# Reading the Interface of a Minibinder on a HEPN Domain

The surface this binder covers is mostly helical, with many arginines, some small nonpolar residues and a short stretch of loop. It belongs to a SAV-6107-like HEPN domain-containing protein from Actinomycetes, and the sequence shown may be just one domain of that protein. The binder is a 78-residue minibinder that lays two helices against it. Every structure and every binding outcome here comes from computation, not measurement.

Target sequence: MQLRSGLRGLLPGRSREDRDLGRGVWRRAHDRFRRAVDRYHQVLEGVPDGVLRDDLEVCGARLAACLDAVRATCGEAQAAWPSEALEVPGGGVDLHRRLSRAGTLAAQAAQAAAMARTGPAPAGSSAGAAAVQRAVSQVERLVSGA

Starting binder: RRRRRRFILLDRIFDLDDIMDFFWRFLLRFIDFFERHSSKGSDDHPDLDIILARAFSIFGALLKIASEIDDEAFIRER

Co-folded model of the target and the binder:
């Protein structure tokens, strides 16, 4: 049966994310990554206009692209190794490890952004933005290697 | 053996995520407070820098724990 995802997502009983990601480990990995990206953008909202904000906005766009990739990967993983519980299906262990580590690194990027935002005057922001840029690059490698 | 499966590190990661989310919301409110009082010369609250540094250290410790759990979750022992 082929269903339009938009129409199916509006039906009572289950969200589109429940259908696509399940309620197991792939949903949890996606939601953990999404929370980290949300944290990043919460920090960014309070960064004044300037060089630091510009640098962090670029990193934020890169993280948003990573979240799209994580969502797609988790959807494919749910289809290949369905999970509705807390145990990782045997065939998906390596992929789940990579996604979990990507979520941790995304949270590190959010913390690095918060530290940059609260640090010394933003005129010399290269050190704070550099930490964020390194964390985002690590996230991208993990997500694209999946 | 079944009891050791109950210590599957996914449960610890899940509990840790809830703790981190709760602490993060508190941290953001503190950052907003810090910035308001720092831009006013910070004379009202001279210890704010120290408190903020401790808050970042706590969140950093939580992230380190999460990283260690990620590494352990994929090295299963019998």
């Amino acid at each position: 049966m082929q269903l339009r995802s938009g129409l199916r997502g509006l039906l009572p009983g289950r969200s589109r994310e429940d259908r696509d990601l399940g309620r197991g480990v792939w949903r949890r990995a996606h939601d953990r990554f999404r929370r980290a990206v949300d944290r990043y953008h919460q920090v960014l909202e309070g960064v004044p206009d300037g060089v630091l904000r510009d640098d962090l906005e670029v990193c934020g766009a890169r993280l948003a692209a990573c979240l799209d990739a994580v969502r797609a990967t988790c959807g494919e993983a749910q289809a290949a190794w369905p999970s509705e519980a807390l145990e990782v299906p045997g065939g998906g262990v390596d992929l789940h490890r990579r996604l979990s580590r990507a979520g941790t690194l995304a949270a590190q990027a959010a913390q690095a952004a918060a530290m940059a935002r609260t640090g010394p005057a933003p005129a010399g922001s290269s050190a704070g933005a550099a930490a964020v840029q390194r964390a985002v690059s690590q996230v991208e490698r993990l997500v694209s290697g999946a | 053996r079944r009891r050791r499966r109950r210590f599957i590190l996914l449960d610890r990661i899940f509990d840790l995520d809830d703790i981190m989310d709760f602490f993060w919301r508190f941290l953001l409110r503190f950052i907003d407070f810090f910035e308001r009082h720092s831009s006013k010369g910070s004379d009202d609250h001279p210890d704010l820098d120290i408190i903020l540094a401790r808050a970042f250290s706590i969140f950093g410790a939580l992230l380190k724990i999460a990283s260690e759990i990620d590494d352990e979750a994929f090295i299963r022992e019998r």

Each mutant is made from, and compared with, the best design so far, called the parent sequence. Substitutions always refer to the binder.

## 1. F56H

Would the F56H mutant be preferred over the parent sequence for engaging the target?

Prediction: No, the parent binds better. Phe56, on the second helix, rests on the target's Ala114 and Met115 and shares a backbone hydrogen bond with Gln111. Histidine keeps all of this, so the contacts alone explain little. A smaller, more polar ring probably suits this nonpolar patch less well.

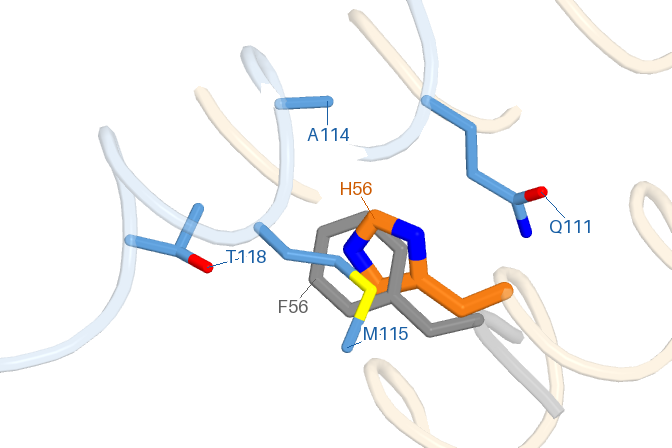
F56H beside target Gln111, Ala114, Met115 and Thr118, with the old side chain in gray, the new one in orange and target residues in blue. Throughout, dashed lines are the polar contacts of just the one model drawn; the text goes by what most predictions agree on, which may be fewer bonds.

## 2. L28F and L63G

Do L28F and L63G undermine the parent's predicted hold on the target?

Prediction: Yes, severely. In the parent, Leu28 on the first helix meets the target's Gln42, while Leu63 on the second covers Ala107, Gln108 and Gln111. The mutant has no reliable placement. Glycine removes a side chain and tends to destabilize helices, which makes it a plausible cause, but this pair cannot separate the effects.

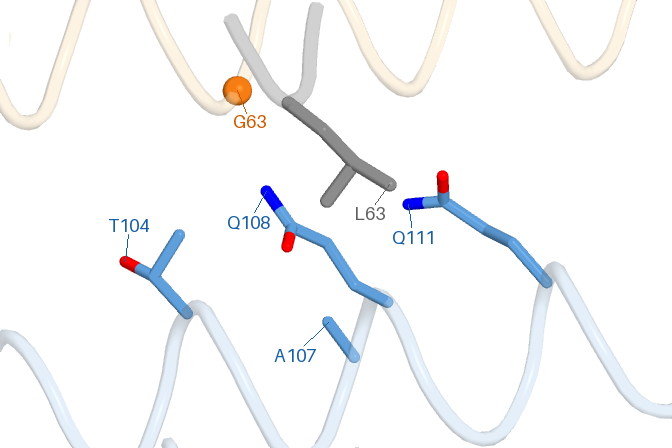
L63G near target Thr104, Ala107, Gln108 and Gln111.

## 3. D21E

Is the D21E mutant expected to be a better binder than the parent?

Prediction: No, they are on par. Asp21, on the first helix, forms a salt bridge with the target's Arg39, and glutamate does the same. The flexible arginine can apparently accommodate the longer acid. Asp21 stays.

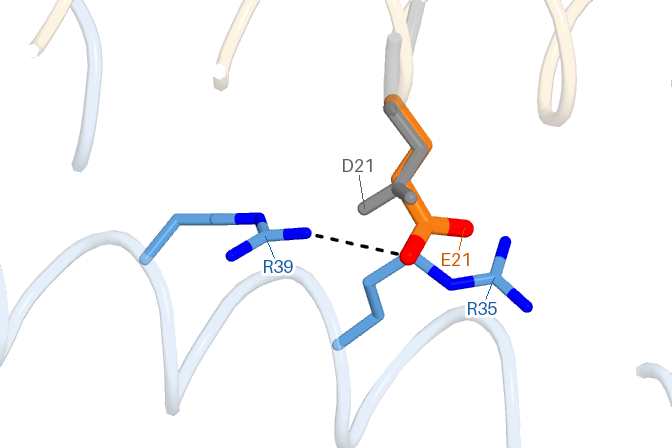
D21E near target Arg35 and Arg39.

## 4. D11L and L28Q

How do D11L and L28Q change modelled binding?

Prediction: They erode it. Asp11 lies against the target's loop residue Leu86, whereas leucine finds no lasting partner. Gln28 gives up leucine's packing on the target's Gln42 and only grazes Gln42, Val43 and Arg117. Binder Ile13 and Asp17 also stop packing against the target's Arg32. Either substitution could be responsible.

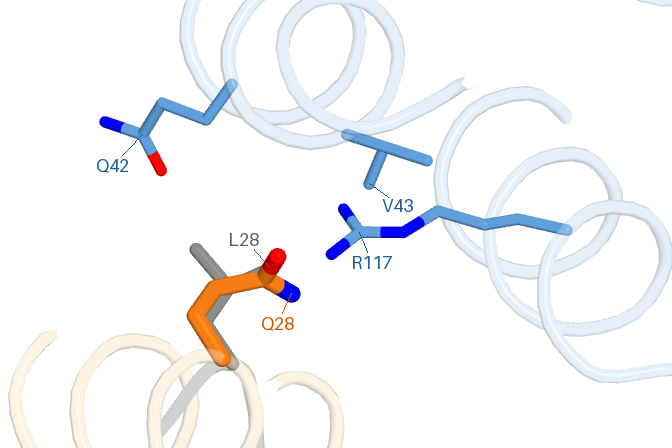
L28Q near target Gln42, Val43 and Arg117.

## 5. L28F and D32L

What is the verdict on L28F with D32L?

Prediction: Beneficial. Phe28 keeps the contact with the target's Gln42 and extends it to Val43, a natural partner for a nonpolar ring. Leu32 gives up aspartate's salt bridge to the target's Arg117 and only brushes that residue. The broader packing may outweigh the lost charge pair, although neither substitution is tested alone.

Both are carried forward. Since Phe28 is tolerated here, L63G becomes the likelier problem in mutant 2.

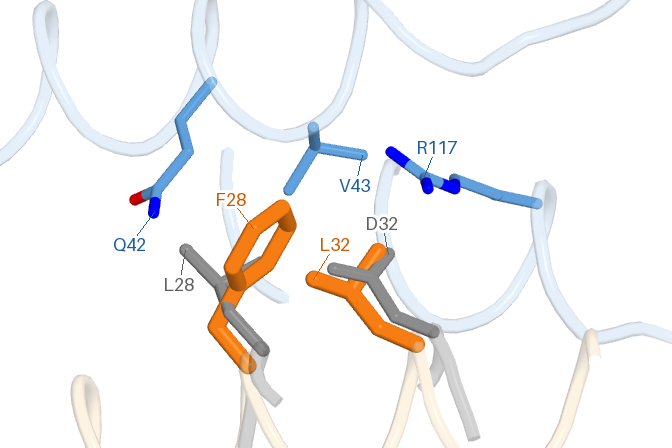
L28F and D32L near target Gln42, Val43 and Arg117.

## 6. F14L and A66V

Would a mutant carrying F14L and A66V be preferred over the parent?

Prediction: No, neither binds better. Phe14 lies against the target's Arg28, which leucine hardly reaches. On the second helix, Ala66 skims the target's Arg32 and Thr104, and valine skims only Arg32. The ring's contact seems dispensable here, unless valine compensates. The parent is kept.

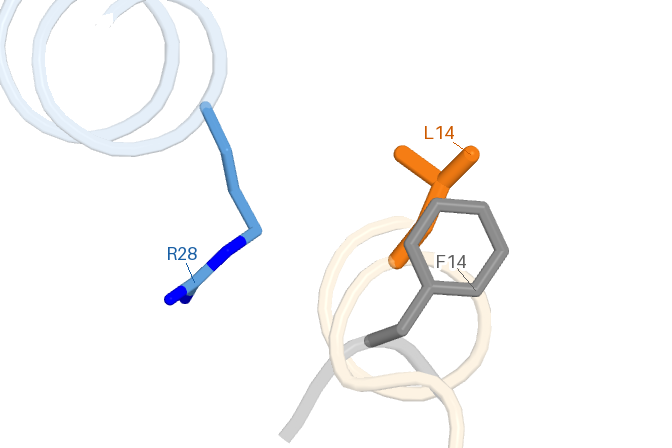
F14L beside target Arg28.

## 7. S38R and F74H

Do S38R and F74H undermine what the parent is predicted to do well?

Prediction: No, they build on it. Ser38, late in the first helix, has no stable partner, but arginine reaches far enough to hydrogen-bond to the target backbone at Thr118 and Gly119. Phe74 only grazes the target's Arg97 in this parent. His74 nestles against Val93, His96 and Arg97 and hydrogen-bonds to His96.

Binder Arg6 and Phe7 also gain contact with the target's Val93 and Leu86, respectively, while binder Asp70 loses its salt bridge to Arg32. Both substitutions add polar contacts and may share the credit. Both join the parent sequence.

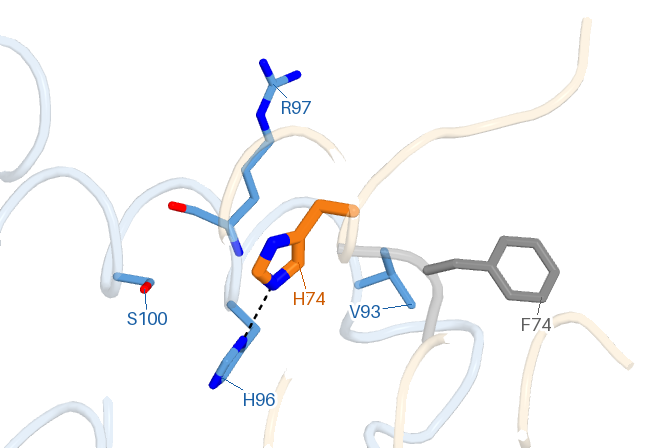
F74H near target Val93, His96, Arg97 and Ser100, with the old binder laid onto the new pose.

## 8. L52M and H74Y

Is the mutant with L52M and H74Y expected to be the better binder?

Prediction: No, it is the poorer one. Leu52, on the second helix, sits against the target's Thr118, and methionine loosens that contact. Tyr74 retains the target's Val93 and Arg97 and the hydrogen bond to His96, but no longer packs against His96. A looser fit at either site could account for the loss.

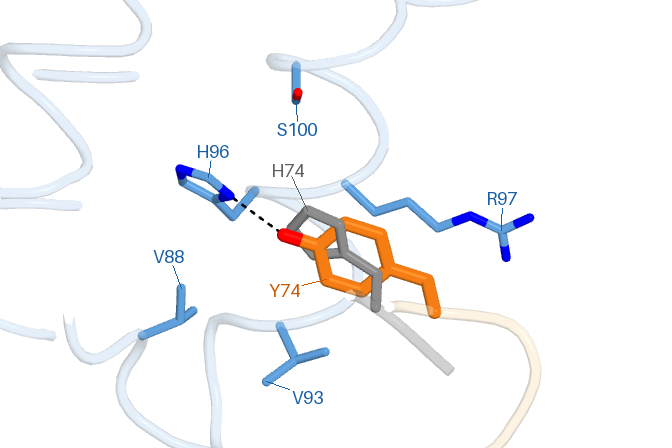
H74Y near target Val88, Val93, His96, Arg97 and Ser100.

## 9. D17N and D70H

What do D17N and D70H do to modelled binding?

Prediction: They erode it sharply. Asp17 forms salt bridges with the target's Arg32 and Arg35, and Asp70 hydrogen-bonds to its Ser100. The mutant cannot be positioned with confidence. Removing two negative charges opposite an arginine-rich surface is a likely reason, though the share of each is unknown.

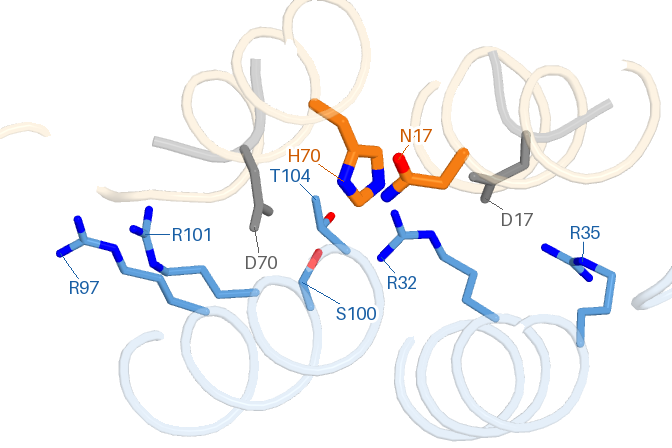
D17N and D70H near target Arg32, Arg35, Arg97, Ser100, Arg101 and Thr104, with the mutant laid onto the parent's pose.

## 10. S67K and D71Q

What is the verdict on S67K with D71Q?

Prediction: Strongly detrimental. On the second helix, Ser67 lightly touches the target's Arg101 and Thr104, and Asp71 forms salt bridges with Arg97 and Arg101. No dependable pose emerges for the mutant. Glutamine removes a negative charge and lysine adds a positive one, so both may work against the same arginines.

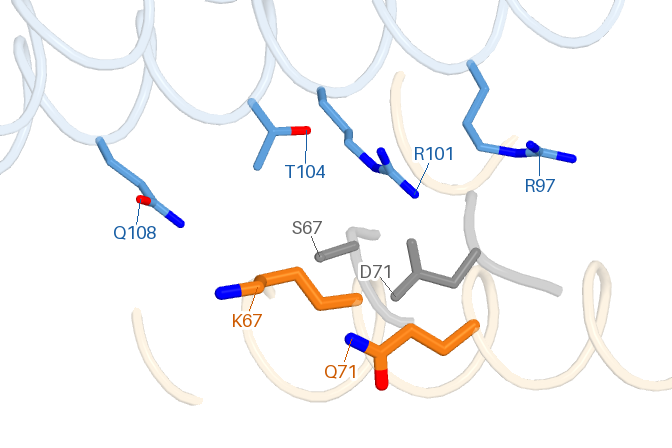
D71Q and S67K near target Arg97, Arg101, Thr104 and Gln108.

## 11. W24Y and L63I

Would a mutant carrying W24Y and L63I be preferred over the parent?

Prediction: No, the parent binds far better. Trp24, midway along the first helix, spans the target's Arg39, Val43 and Ala110 and hydrogen-bonds to Gln42. Leu63 lies on its Ala107 and Gln108. The mutant's placement is uncertain. Tyrosine is smaller than tryptophan, and isoleucine branches closer to the backbone than leucine, so either could spoil a close fit.

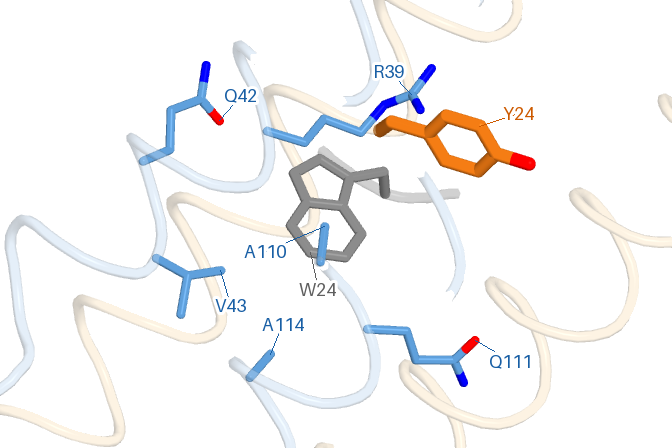
W24Y near target Arg39, Gln42, Val43, Ala110, Gln111 and Ala114.

## 12. F56L and D71W

Do F56L and D71W undermine the parent's predicted binding?

Prediction: Yes, by a wide margin. Leu56 still meets the target's Ala114 and Met115, but the backbone hydrogen bond to Gln111 disappears. Trp71 leans on the target's Arg97 without replacing the salt bridges to Arg97 and Arg101.

The binder shifts, pulling Trp24 off the target's Ala110 and Phe59 off its Gln111. New salt bridges from binder Asp70 to the target's Arg28 and Arg32 apparently do not make up for these losses.

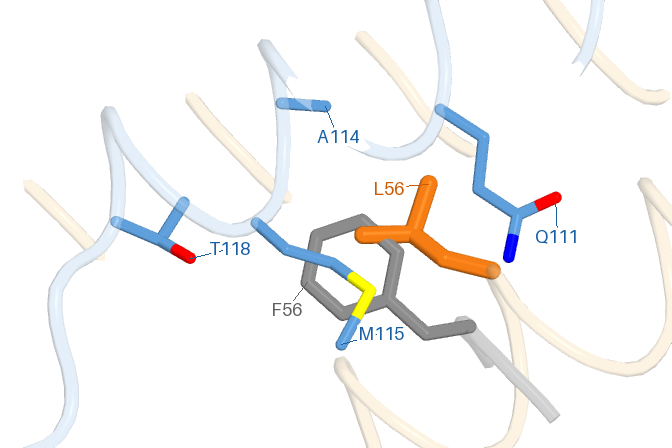
F56L near target Gln111, Ala114, Met115 and Thr118.

## 13. D17A

Is the D17A mutant expected to be a better binder than the parent?

Prediction: No, it is poorer. Alanine cannot keep the salt bridges to the target's Arg32 and Arg35, and it only brushes Arg35 and Arg39. The binder moves: its Asp11 pairs with the target's Arg28, and its Asp18 and Asp21 with Arg35, while packing on the target's Leu86 and Val93 is lost. Asp17 seems to help set the helix's position, consistent with mutant 9.

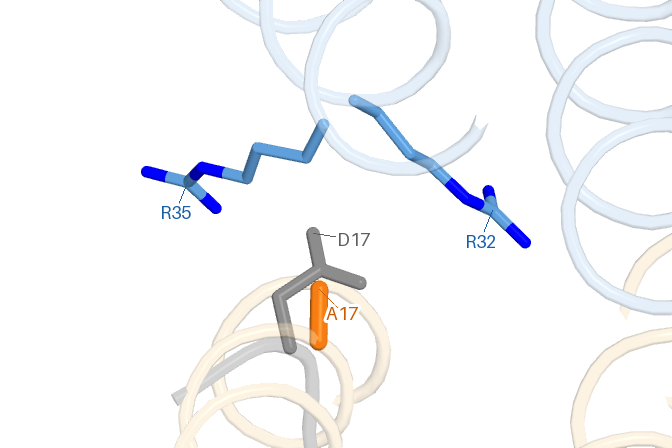
D17A near target Arg32 and Arg35.

## 14. D21E

How does D21E change modelled binding in the current parent?

Prediction: It leaves binding essentially as is. Glutamate again preserves the salt bridge to the target's Arg39. Binder Trp24 loses contact with the target's Ala110, and His74 with its Val93, at no clear cost. Either acid appears to serve, and Asp21 remains.

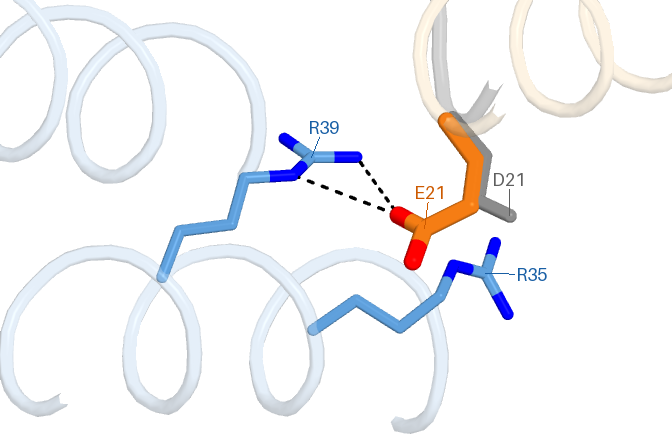
D21E beside target Arg35 and Arg39.

## 15. D71F

What is the verdict on D71F?

Prediction: Detrimental. Phenylalanine rests against the target's Arg97 but cannot form aspartate's salt bridges with Arg97 and Arg101. The first helix also loses some contact with the target's Leu86 and Val93. This substitution isolates position 71 and, together with mutants 10 and 12, suggests that negative charge matters more here than bulk.

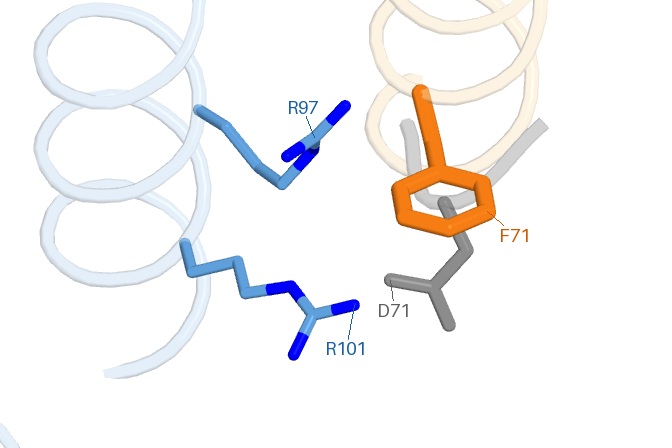
D71F near target Arg97 and Arg101.

## 16. I13W

Would the I13W mutant be preferred over the parent?

Prediction: No, neither has the advantage. Ile13, on the first helix, only skims the target's Arg32, and tryptophan skims Arg28 instead. Gains and losses elsewhere seem to cancel. The position is probably too peripheral for a large ring to help, and Ile13 stays.

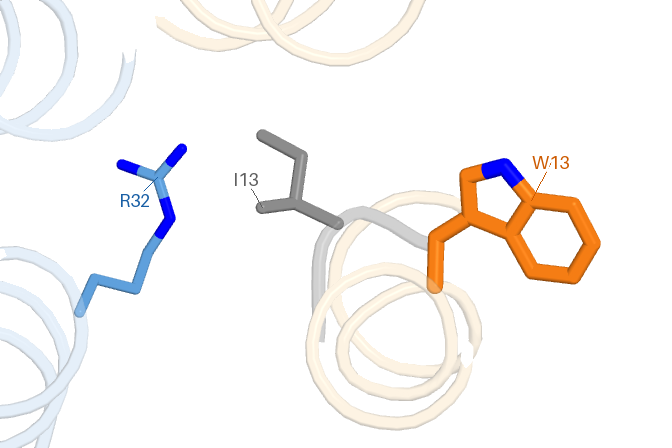
I13W near target Arg32.

## 17. F14E and L63Y

Do F14E and L63Y undermine the parent's predicted hold?

Prediction: Yes, substantially. Phe14 lies against the target's Arg28 and Leu86, whereas glutamate finds no stable partner, even with an arginine nearby. Tyr63 keeps the target's Ala107 but trades Gln108 for Arg32 and Thr104. The binder shifts, and its Phe7 and Asp11 leave the target's Leu86. Tyrosine may be too large for leucine's site, but the glutamate could also contribute.

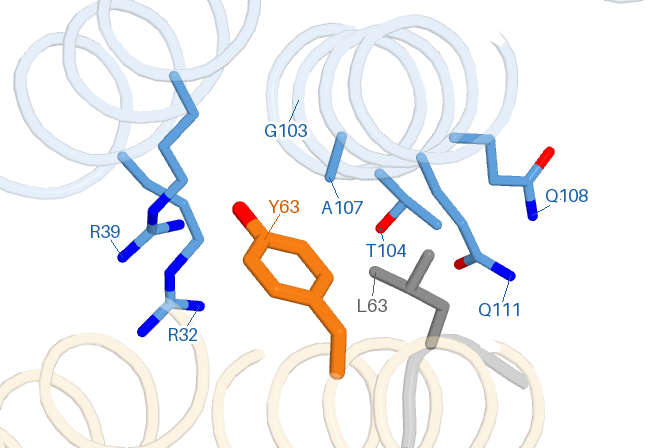
L63Y near target Arg32, Thr104, Ala107 and Gln108.

## 18. A66R

Is the A66R mutant expected to be a better binder than the parent?

Prediction: Yes, it is the better binder. Ala66 makes no lasting contact in this parent. Arginine lies along the target's Arg32 and hydrogen-bonds to its Ser100, and binder Asp21 gains a salt bridge to the target's Arg35.

This brings like charges close together, but arginines can stack, and nearby binder aspartates may soften the repulsion. Reach probably matters, since the short valine in mutant 6 made little contact. A66R is carried forward.

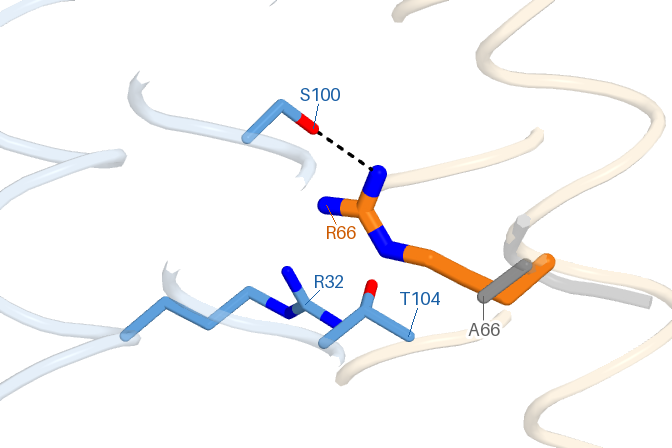
A66R near target Arg32, Ser100 and Thr104.

## 19. G41R and R78E

How do G41R and R78E change modelled binding?

Prediction: They leave it about the same. Position 41 lies in the loop between the binder's helices, and position 78 is its last residue. Neither engages the target steadily before or after substitution, which probably explains why the altered charges matter so little. The parent is kept.

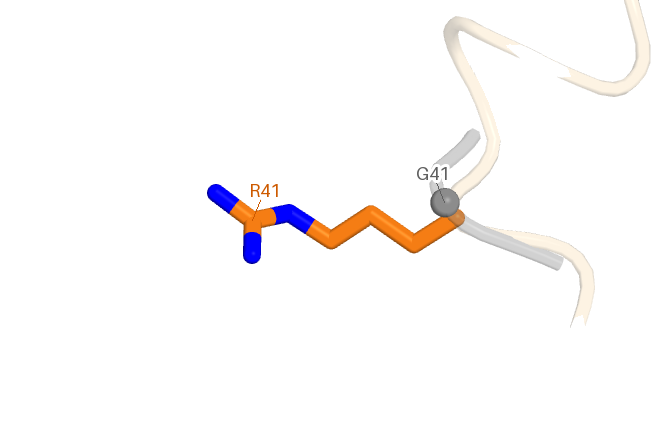
G41R, with no target residue close enough to be drawn.

## What this target wants from a binder

The best design is mutant 18, which carries L28F, D32L, S38R, A66R and F74H. It has a confidently modelled interface and is predicted to bind far better than the starting binder.

Final binder: RRRRRRFILLDRIFDLDDIMDFFWRFLFRFILFFERHRSKGSDDHPDLDIILARAFSIFGALLKIRSEIDDEAHIRER

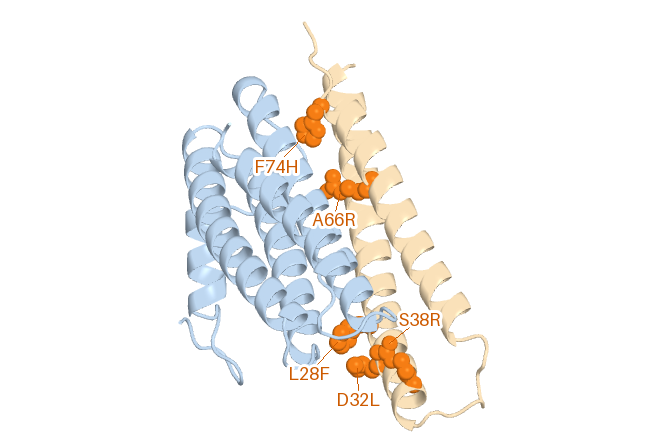
The whole final complex, with the target in pale blue, the binder in pale orange and side chains that differ from the start as orange spheres.

The predictions favor acids aimed at particular target arginines: binder Asp17 at Arg32, and Asp71 at Arg97. Single substitutions support both. Binder position 21 accepts aspartate or glutamate opposite Arg39, and Glu35 pairs with the target's Arg117, though it is never varied.

They also favor well-fitted nonpolar side chains. Binder Trp24 and Phe28 cover the target's Gln42 and Val43, Phe56 covers Ala114 and Met115, and Leu63 covers Ala107 and Gln108. Binder Ile31, Phe34 and Leu52 gather around the target's Thr118. Of these binder positions, only 56 is tested alone.

Around that core, the predictions favor side chains that can reach hydrogen-bond partners: binder Arg38 to the target backbone at Thr118, Arg66 to Ser100, and His74 to His96. Only Arg66 has an individually established predicted benefit.

They argue against removing the charge at binder positions 17 or 71 and against histidine at 56. With less certainty, because the substitutions come in pairs, they discourage replacing Trp24 or Leu63 and placing lysine at 67. Changes at positions 13, 41 and 78 make little predicted difference.